Sequential mutation of a minibinder against a Catovirus ubiquitin-conjugating enzyme E2

The target was the ubiquitin-conjugating enzyme E2 from Catovirus.
Target sequence: MIPRNIQLIDELEESMKGKYGEVSFGVLDNDITLTNWQGSIITNKGDIIEFTFVCEMNYPMTPPKITFNINNQNNYITKICLNDGTLKNDVKEKLDWKSNHTIGEYLTRIKRMIDN
Starting minibinder sequence: MEKLEEAIEELTEAYKIFFKAQIEYRRAMKIEGEPSEEQRAEYLEAKEAMREAIEEVRELLIEAFEEEQ

Predicted starting complex, target first:
């Protein structure tokens, strides 16, 4: 187990404590590498947007790789994601991931883009 | 590794419950200004289960890291 996994658990704890408001995330499966995650965003309208994300083994050097669930007819996220549910390139460029960013901050910025 | 796998599975299950309770709690705060006593109790119980599951995973991760040293 490496410091990456401890950092990920610390980030999960901050989310559980409510630091990120209407953004929430947790582990998706029992993989001990803590690679597969699930999350949700509550929009200002009260809609619940669900997604999964992958934290690669070199996290935090690379961002969470997010896939939105677009099969539920929630089409207003199409301004930020492609037809496969992944983020558009111009959105990823605006987010501009750095290794000192956190998952909760990243998702919060995405929520702001969805709401605006 | 079996202990860690089990702890992470428990964390995953705790998150499913916490997610649902958190949604209901936050909607009640937004719409009604306060949750019901039942919503508050479910939220606090689920949050405590999350805290405990997180601590167990953290402890096992630290132990595994120390064994690798």
């Amino acid at each position: 187990m490496i410091p990456r996994n401890i950092q990920l658990i610390d980030e999960l704890e901050e989310s559980m404590k409510g630091k990120y408001g209407e953004v929430s995330f947790g582990v998706l499966d029992n993989d001990i590498t803590l690679t597969n995650w699930q999350g949700s965003i509550i929009t200002n309208k009260g809609d619940i947007i669900e997604f999964t994300f992958v934290c690669e083994m070199n996290y935090p050097m690379t961002p969470p790789k997010i896939t939105f669930n677009i099969n539920n007819q929630n089409n207003y996220i199409t301004k930020i994601c492609l037809n496969d549910g992944t983020l558009k390139n111009d959105v990823k460029e605006k987010l501009d991931w750095k290794s000192n960013h956190t998952i909760g901050e990243y998702l919060t910025r995405i929520k702001r883009m969805i709401d605006n | 590794m079996e202990k860690l796998e089990e702890a992470i599975e428990e964390l995953t299950e705790a998150y499913k419950i916490f997610f649902k309770a958190q949604i209901e709690y936050r909607r009640a705060m937004k719409i009604e200004g306060e949750p019901s006593e039942e919503q508050r109790a479910e939220y606090l119980e689920a949050k405590e289960a999350m805290r405990e599951a997180i601590e167990e995973v953290r402890e096992l991760l630290i132990e595994a890291f120390e064994e690798e040293q």
All structures and binding outcomes below were computed, the outcomes from predicted interface scores; none has been measured.

1. The first design combined Y15K, R26F, R51G and I54V. In the starting binder, Tyr15 on the first helix lay against target Phe25, Gly26 and Gln38 and hydrogen-bonded to Ser24 and the Phe25 backbone. Binder Arg26 hydrogen-bonded to the Gly21 backbone, Arg51 on the second helix touched target Met16, and Ile54 met target Leu12, Glu13 and Met16. The design underperformed the starting binder in silico, so the latter remained the current lead. Lys15 kept only Gly26 and a hydrogen bond to Gln38, Phe26 moved onto target Glu22, Gly51 nearly lost Met16, and Val54 kept its contacts. Loss of the aromatic ring at position 15 probably contributed, though four mutations came together.

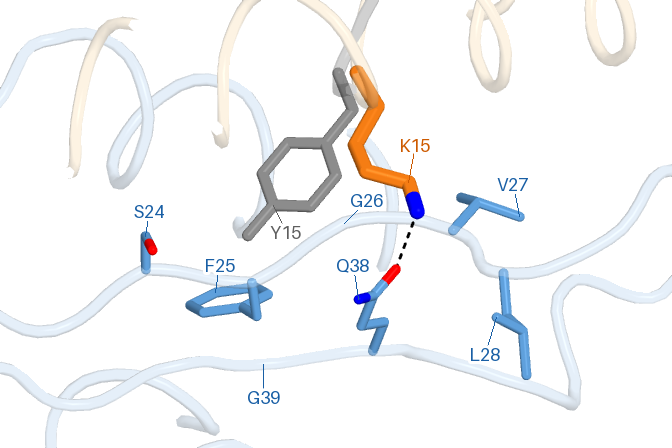
Y15K beside target residues Ser24, Phe25, Gly26 and Gln38, with the old side chain in gray, the new one in orange and the target's residues in blue. These views use one predicted model apiece and draw its polar contacts as dashes; some don't hold up in repeat predictions, and the text doesn't count them.

2. Y15F and F18L were then made in the same lead. Y15F removes only the hydroxyl group of Tyr15, whose contacts are given above; Phe18, also on the first helix, touched target Met16. By the model, this design was less likely to bind than the current lead, which was kept. Phe15 still covered target Phe25, Gly26 and Gln38 but made no hydrogen bonds, and Leu18 stayed on Met16. The lost polar contacts at position 15 are a plausible cause, with F18L not separately tested.

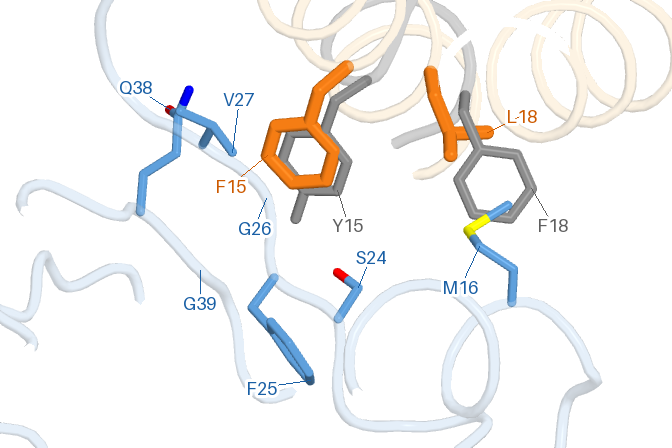
Y15F and F18L, shown with target residues Met16, Ser24, Phe25 and Gln38.

3. The next design carried Y15R, K47E, L61M and F65Y. Besides Tyr15, this altered three residues of the second helix: Lys47, which touched target Met16; Leu61, which sat on Asn5 and Ile6; and Phe65, which covered Ile2 and Pro3. The modelled interface deteriorated greatly, and the current lead was unchanged. Arg15 retained only Gly26, Glu47 still reached Met16, Met61 contacted Asn5 and Leu34, and Tyr65 kept Pro3 but not Ile2. Replacing an aromatic ring with a flexible charged chain at position 15 may have been costly, but the four effects cannot be separated.

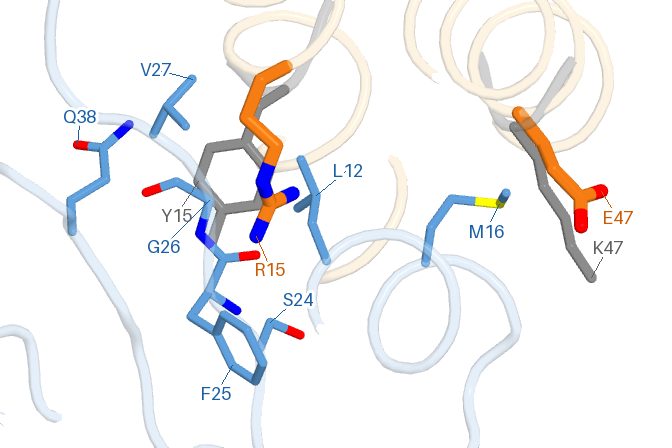
Y15R and K47E, shown with target residues Leu12, Met16, Phe25, Gly26 and Gln38.

4. K30Q, E55D, V57K and A64E followed. Lys30, near the end of the first helix, formed a salt bridge with target Glu22 and a hydrogen bond to the Asn44 backbone. On the second helix, Glu55 lay near the like-charged Glu13, Val57 touched Ile9, and Ala64 had no steady contact. This design was far less likely to bind, by the model, and was not carried forward. Gln30 made only marginal contact with Ile42 and Gly46; Asp55 still faced Glu13, Lys57 remained on Ile9, and Glu64 found no partner. One possible factor is the charge that V57K set against the greasy Ile9, although no single mutation was isolated.

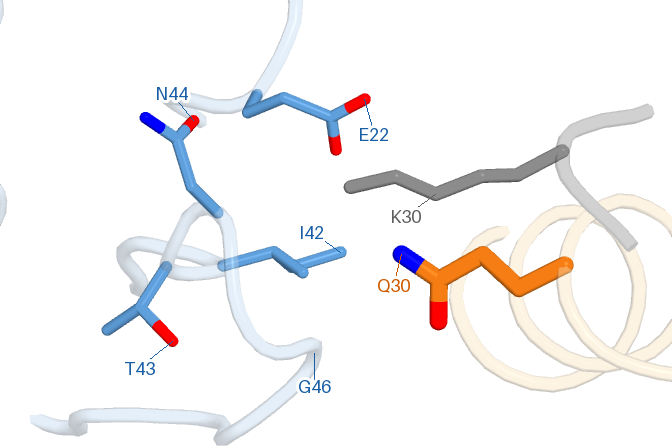
K30Q, shown with target residues Glu22, Ile42, Asn44 and Gly46.

5. T12V and Y15W were paired in the following design. Thr12, one helical turn before Tyr15, made only slight contact with target Val27, Leu28 and Asp29, while Tyr15 made the contacts already described. This design outperformed the current lead in silico and replaced it. Val12 settled firmly against Val27, Leu28 and Asp29. Trp15 covered Ser24, Phe25 and Gly26 and hydrogen-bonded to Gln38. More nonpolar surface at both positions, with one polar contact retained by Trp15, may explain the gain; their separate shares are unknown.

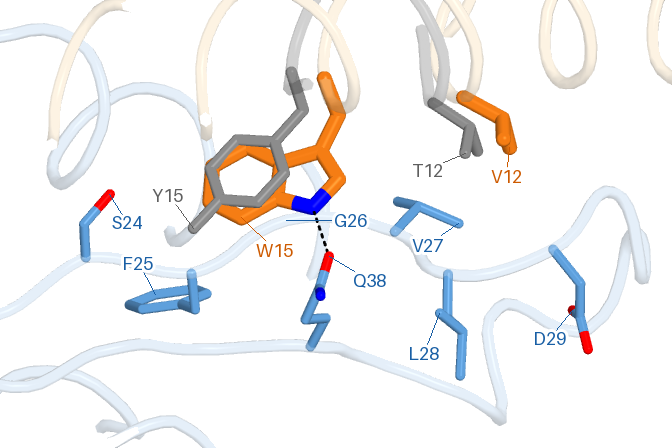
Y15W and T12V, shown with target residues Ser24, Phe25, Val27, Leu28 and Gln38.

6. Into this new lead went R27M and I54E. Arg27 on the first helix touched target Ile48, and Ile54 on the second helix met Leu12, Glu13 and Met16. The modelled interface was essentially unchanged, and the current lead was retained. Met27 reached Ile42, Gly46 and Ile48. Glu54 touched Ile9 and Glu13 and hydrogen-bonded to the Glu13 backbone, despite its like charge. The wider nonpolar contact of Met27 may have offset a less suitable residue at position 54.

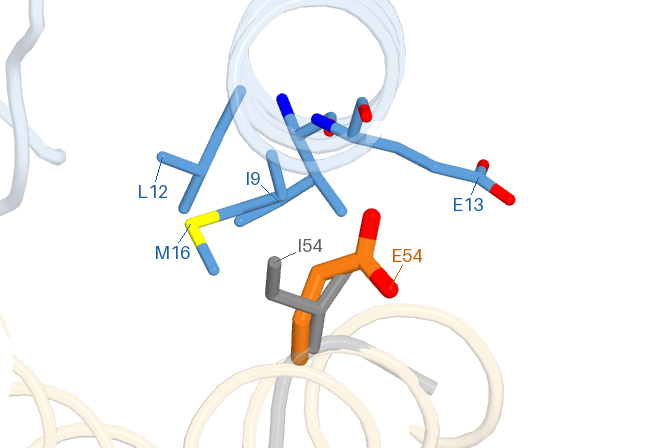
I54E, shown with target residues Ile9, Leu12, Glu13 and Met16.

7. M1T, E9N, F19H and R58E were introduced together. Met1 touched target Ile32; Glu9 contacted and hydrogen-bonded to Asn30; Phe19 covered Gln38, Ser40 and Glu50; and Arg58, on the second helix, lay on Ile9 with salt bridges to Asp10 and Glu13. In silico, the design performed about as well as the current lead, which stayed in place. Thr1 and Asn9 made only slight contact, His19 hydrogen-bonded to Ser40, and Glu58 remained on Ile9 beside two like-charged residues. The contacts do not explain why this charge reversal cost so little.

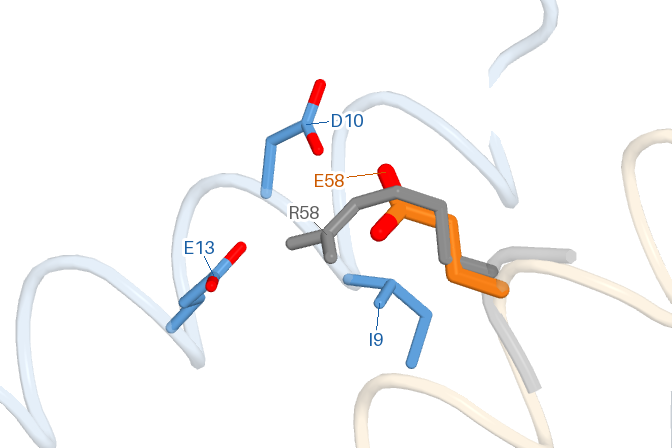
R58E, shown with target residues Ile9, Asp10 and Glu13.

8. The next pair was E9D and I54K. Glu9 contacted and hydrogen-bonded to target Asn30, and Ile54 occupied the patch formed by Leu12, Glu13 and Met16. This design was less likely to bind than the current lead, by the model, and was set aside. Asp9 preserved both interactions with Asn30. Lys54 touched Ile9, Leu12 and Glu13 and formed a salt bridge with Glu13, but binder Arg58 lost its own salt bridge to that residue. The new charge pair may therefore have replaced an old one rather than added to it.

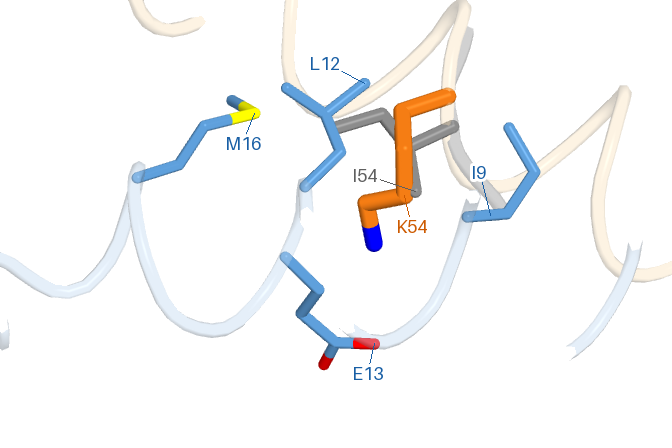
I54K, shown with target residues Ile9, Leu12, Glu13 and Met16.

9. K16R and Q22W were both on the first helix. Lys16 had no steady target contact, whereas Gln22 hydrogen-bonded to target Ser24. Predicted binding was much the same as for the current lead, which was kept. Arg16 came only marginally near Leu28 and Gln38. Trp22 spread over Glu22, Val23, Ser24 and Ile42, while the neighboring binder residue Phe19 lost Gln38 and Glu50. The broad aromatic contact may have been balanced by those losses.

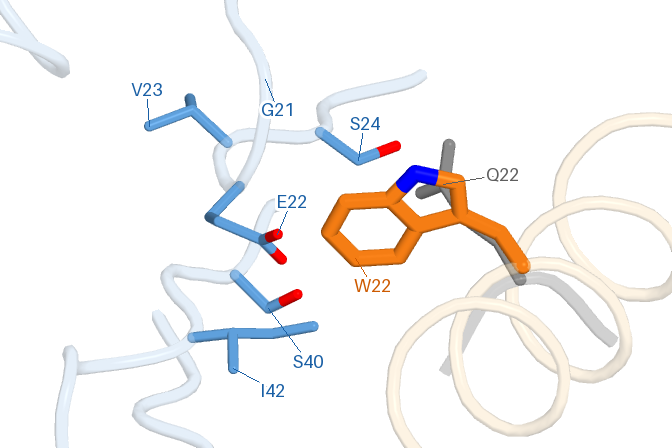
Q22W, shown with target residues Glu22, Val23, Ser24 and Ile42.

10. E5D, I23V, I54L and F65L formed the next set. Glu5 touched target Ile32, Ile23 touched Ile48, Ile54 met Leu12, Glu13 and Met16, and Phe65 covered Ile2 and Pro3. The design strongly underperformed the current lead in silico and was not adopted. Asp5 and Val23 kept their contacts, Leu54 exchanged Met16 for Ile9, and Leu65 added Ile6. The changes are chemically mild, and the listed contacts do not account for so large a drop.

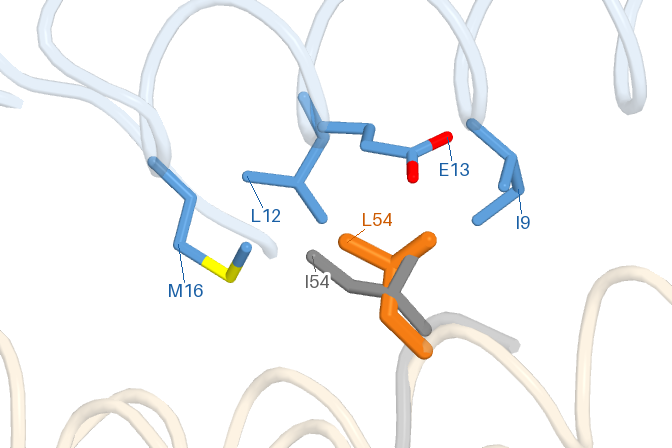
I54L, shown with target residues Ile9, Leu12, Glu13 and Met16.

11. L11N, K30R, R58N and F65Y came next. Leu11 sat between target Leu12 and Val27. Lys30 paired with Glu22 and touched Ile42, Asn44 and Gly46; Arg58 paired with Asp10 and Glu13 and lay on Ile9; Phe65 covered Ile2 and Pro3. The modelled interface deteriorated severely, leaving the current lead in place. The model did not settle on a reliable placement for this variant, so its new contacts cannot be described. Polar Asn11 facing two nonpolar residues is one possible cause among four mutations.

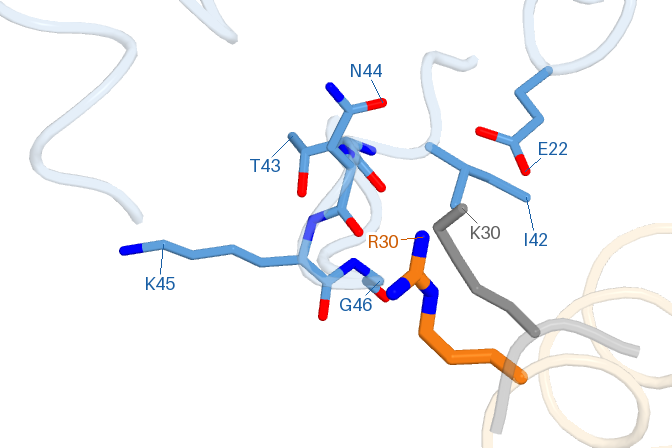
K30R laid onto the earlier design's pose, shown with target residues Glu22, Ile42, Asn44 and Gly46.

12. I8V and A64S were small changes. Ile8 on the first helix touched target Asn30, Ile32 and Leu34, and Ala64 on the second barely met Ile2. By the model, the design was as likely to bind as the current lead, which was retained. Val8 kept Asn30 and Ile32 but lost Leu34, and Ser64 had no steady contact. Val8 is still nonpolar, which may be why the shorter chain was tolerated.

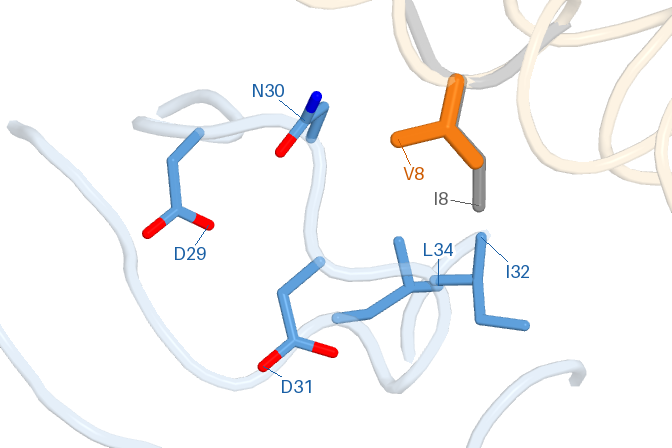
I8V, shown with target residues Asn30, Ile32 and Leu34.

13. I8S and L11V altered neighboring contacts on the first helix: Ile8 with target Asn30, Ile32 and Leu34, and Leu11 with Leu12 and Val27. This design underperformed the current lead in silico, and the lead did not change. Ser8 and Val11 both made only weak contact with what remained of these surfaces. Reduced nonpolar contact is a reasonable explanation, but the two contributions cannot be divided.

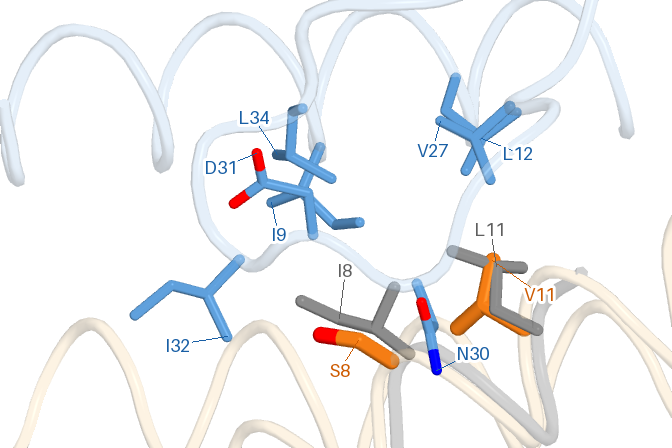
I8S and L11V, shown with target residues Leu12, Val27, Asn30, Ile32 and Leu34.

14. E5V, W15S, L61N and E68Y were combined. Glu5 touched target Ile32; Trp15 covered Ser24, Phe25 and Gly26 and hydrogen-bonded to Gln38; Leu61 sat on Asn5 and Ile6; Glu68 touched Ile2. The design was much less likely to bind, by the model, and the current lead stood. Val5 kept Ile32, but Ser15 contacted only Val27, including a hydrogen bond to its backbone. Asn61 hardly reached Ile6, and Tyr68 had no steady contact. Loss of the large aromatic side chain at position 15 probably mattered, alongside any effect of the others.

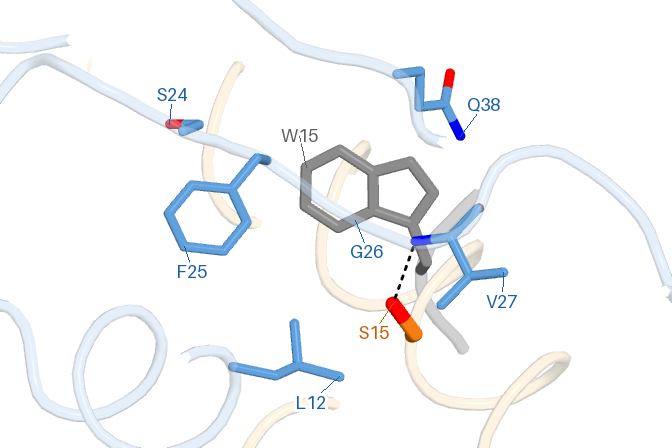
W15S, shown with target residues Ser24, Phe25, Gly26, Val27 and Gln38.

15. K47R, M50S, R51F and L61I all fell on the second helix. Lys47 and Arg51 touched target Met16, Met50 met Leu12 and Met16, and Leu61 sat on Asn5 and Ile6. The modelled interface again deteriorated greatly, and the current lead was kept. Arg47 made slight contact with Met16 and Lys17, Ser50 retained only Met16, Phe51 covered Glu13, Met16 and Lys17, and Ile61 added Ile2. The small, polar Ser50 may have weakened the nonpolar patch, though this was not isolated.

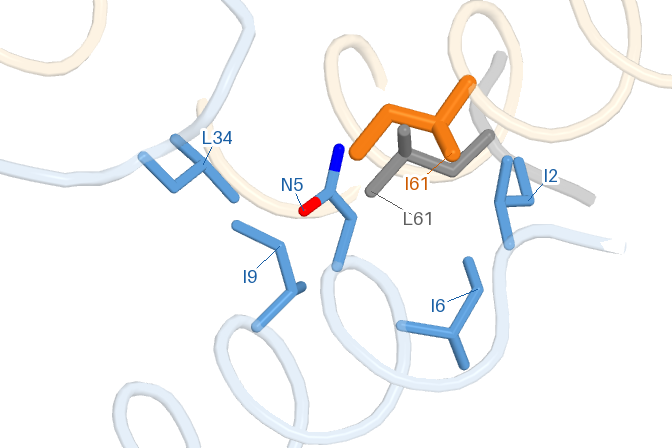
L61I, shown with target residues Ile2, Asn5 and Ile6.

16. I8V, F19R, Q22W and K30V were all on the first helix. Ile8 touched target Asn30, Ile32 and Leu34; Phe19 covered Gln38, Ser40 and Glu50; Gln22 hydrogen-bonded to Ser24; and Lys30 paired with Glu22 while touching Ile42, Asn44 and Gly46. The design outperformed the current lead in silico and took its place. Val8 kept Asn30 and Ile32, Arg19 formed a salt bridge with Glu50, Trp22 covered Glu22, Val23, Ser24, Ser40 and Ile42, and Val30 rested on Glu22. Binder Arg26 now paired with Glu22, which may have compensated for the lost Lys30 charge. The gain belongs to the combination.

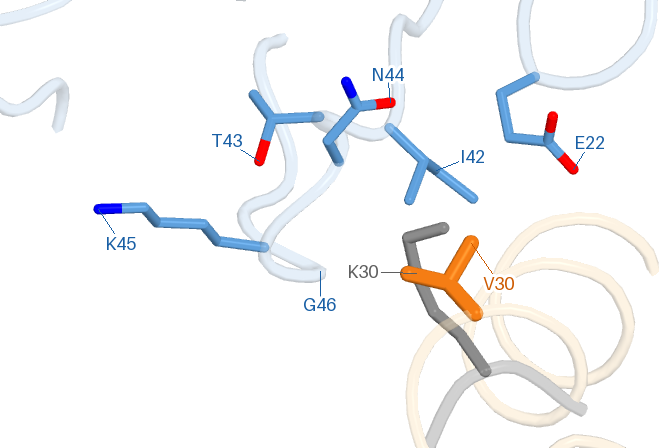
K30V, shown with target residues Glu22, Ile42, Asn44 and Gly46.

This last design was the best overall, with a better predicted interface than the starting binder.
Final design sequence: MEKLEEAVEELVEAWKIFRKAWIEYRRAMVIEGEPSEEQRAEYLEAKEAMREAIEEVRELLIEAFEEEQ

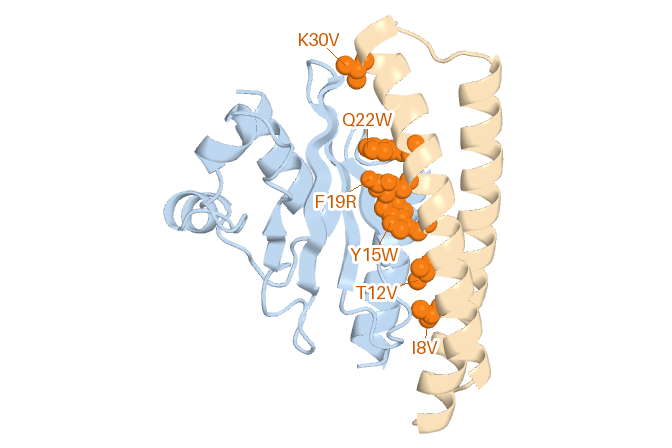
The whole final complex, with the target in pale blue, the binder in pale orange and the side chains changed from the start (positions 8, 12, 15, 19, 22 and 30) as orange spheres.

What this target wants from a binder, as far as the predictions show, is a largely nonpolar two-helix surface with a few well-placed charges. On the first helix, position 15 carries the contact with target Ser24 to Gly26 and Gln38. The predictions favor a large aromatic residue with a polar group, Trp over Tyr; Phe, Lys, Arg and Ser all appeared in weaker designs, always with other mutations. Nonpolar residues suit positions 8, 11 and 12: Val was tolerated at 8 and accompanied the gain at 12, while Leu11 is best kept. Trp22 offers broad contact around Ser24 and Ile42, but was neutral in one combination and part of a gain in another.

Charge is most useful opposite target acids: Arg19 with Glu50, and Arg26 with Glu22. Lys30 is not essential, since Val30 appeared in the best design, whereas Gln30 and Arg30 appeared in much weaker ones. Arg58 pairs with Asp10 and Glu13, yet its reversal to Glu was tolerated in one combination, so its importance remains uncertain.

On the second helix, the predictions favor keeping Met50 and Ile54 against Leu12 and Met16, and Leu61 and Phe65 against Ile2, Pro3, Asn5 and Ile6. Every design that changed position 50, 61 or 65 fell far behind, but always with several mutations at once. At position 54, only Glu avoided a loss, alongside R27M. The main things to avoid are small or polar replacements in the nonpolar patches, loss of the aromatic residue at position 15, and the assumption that a new salt bridge, such as that of Lys54, must improve predicted binding.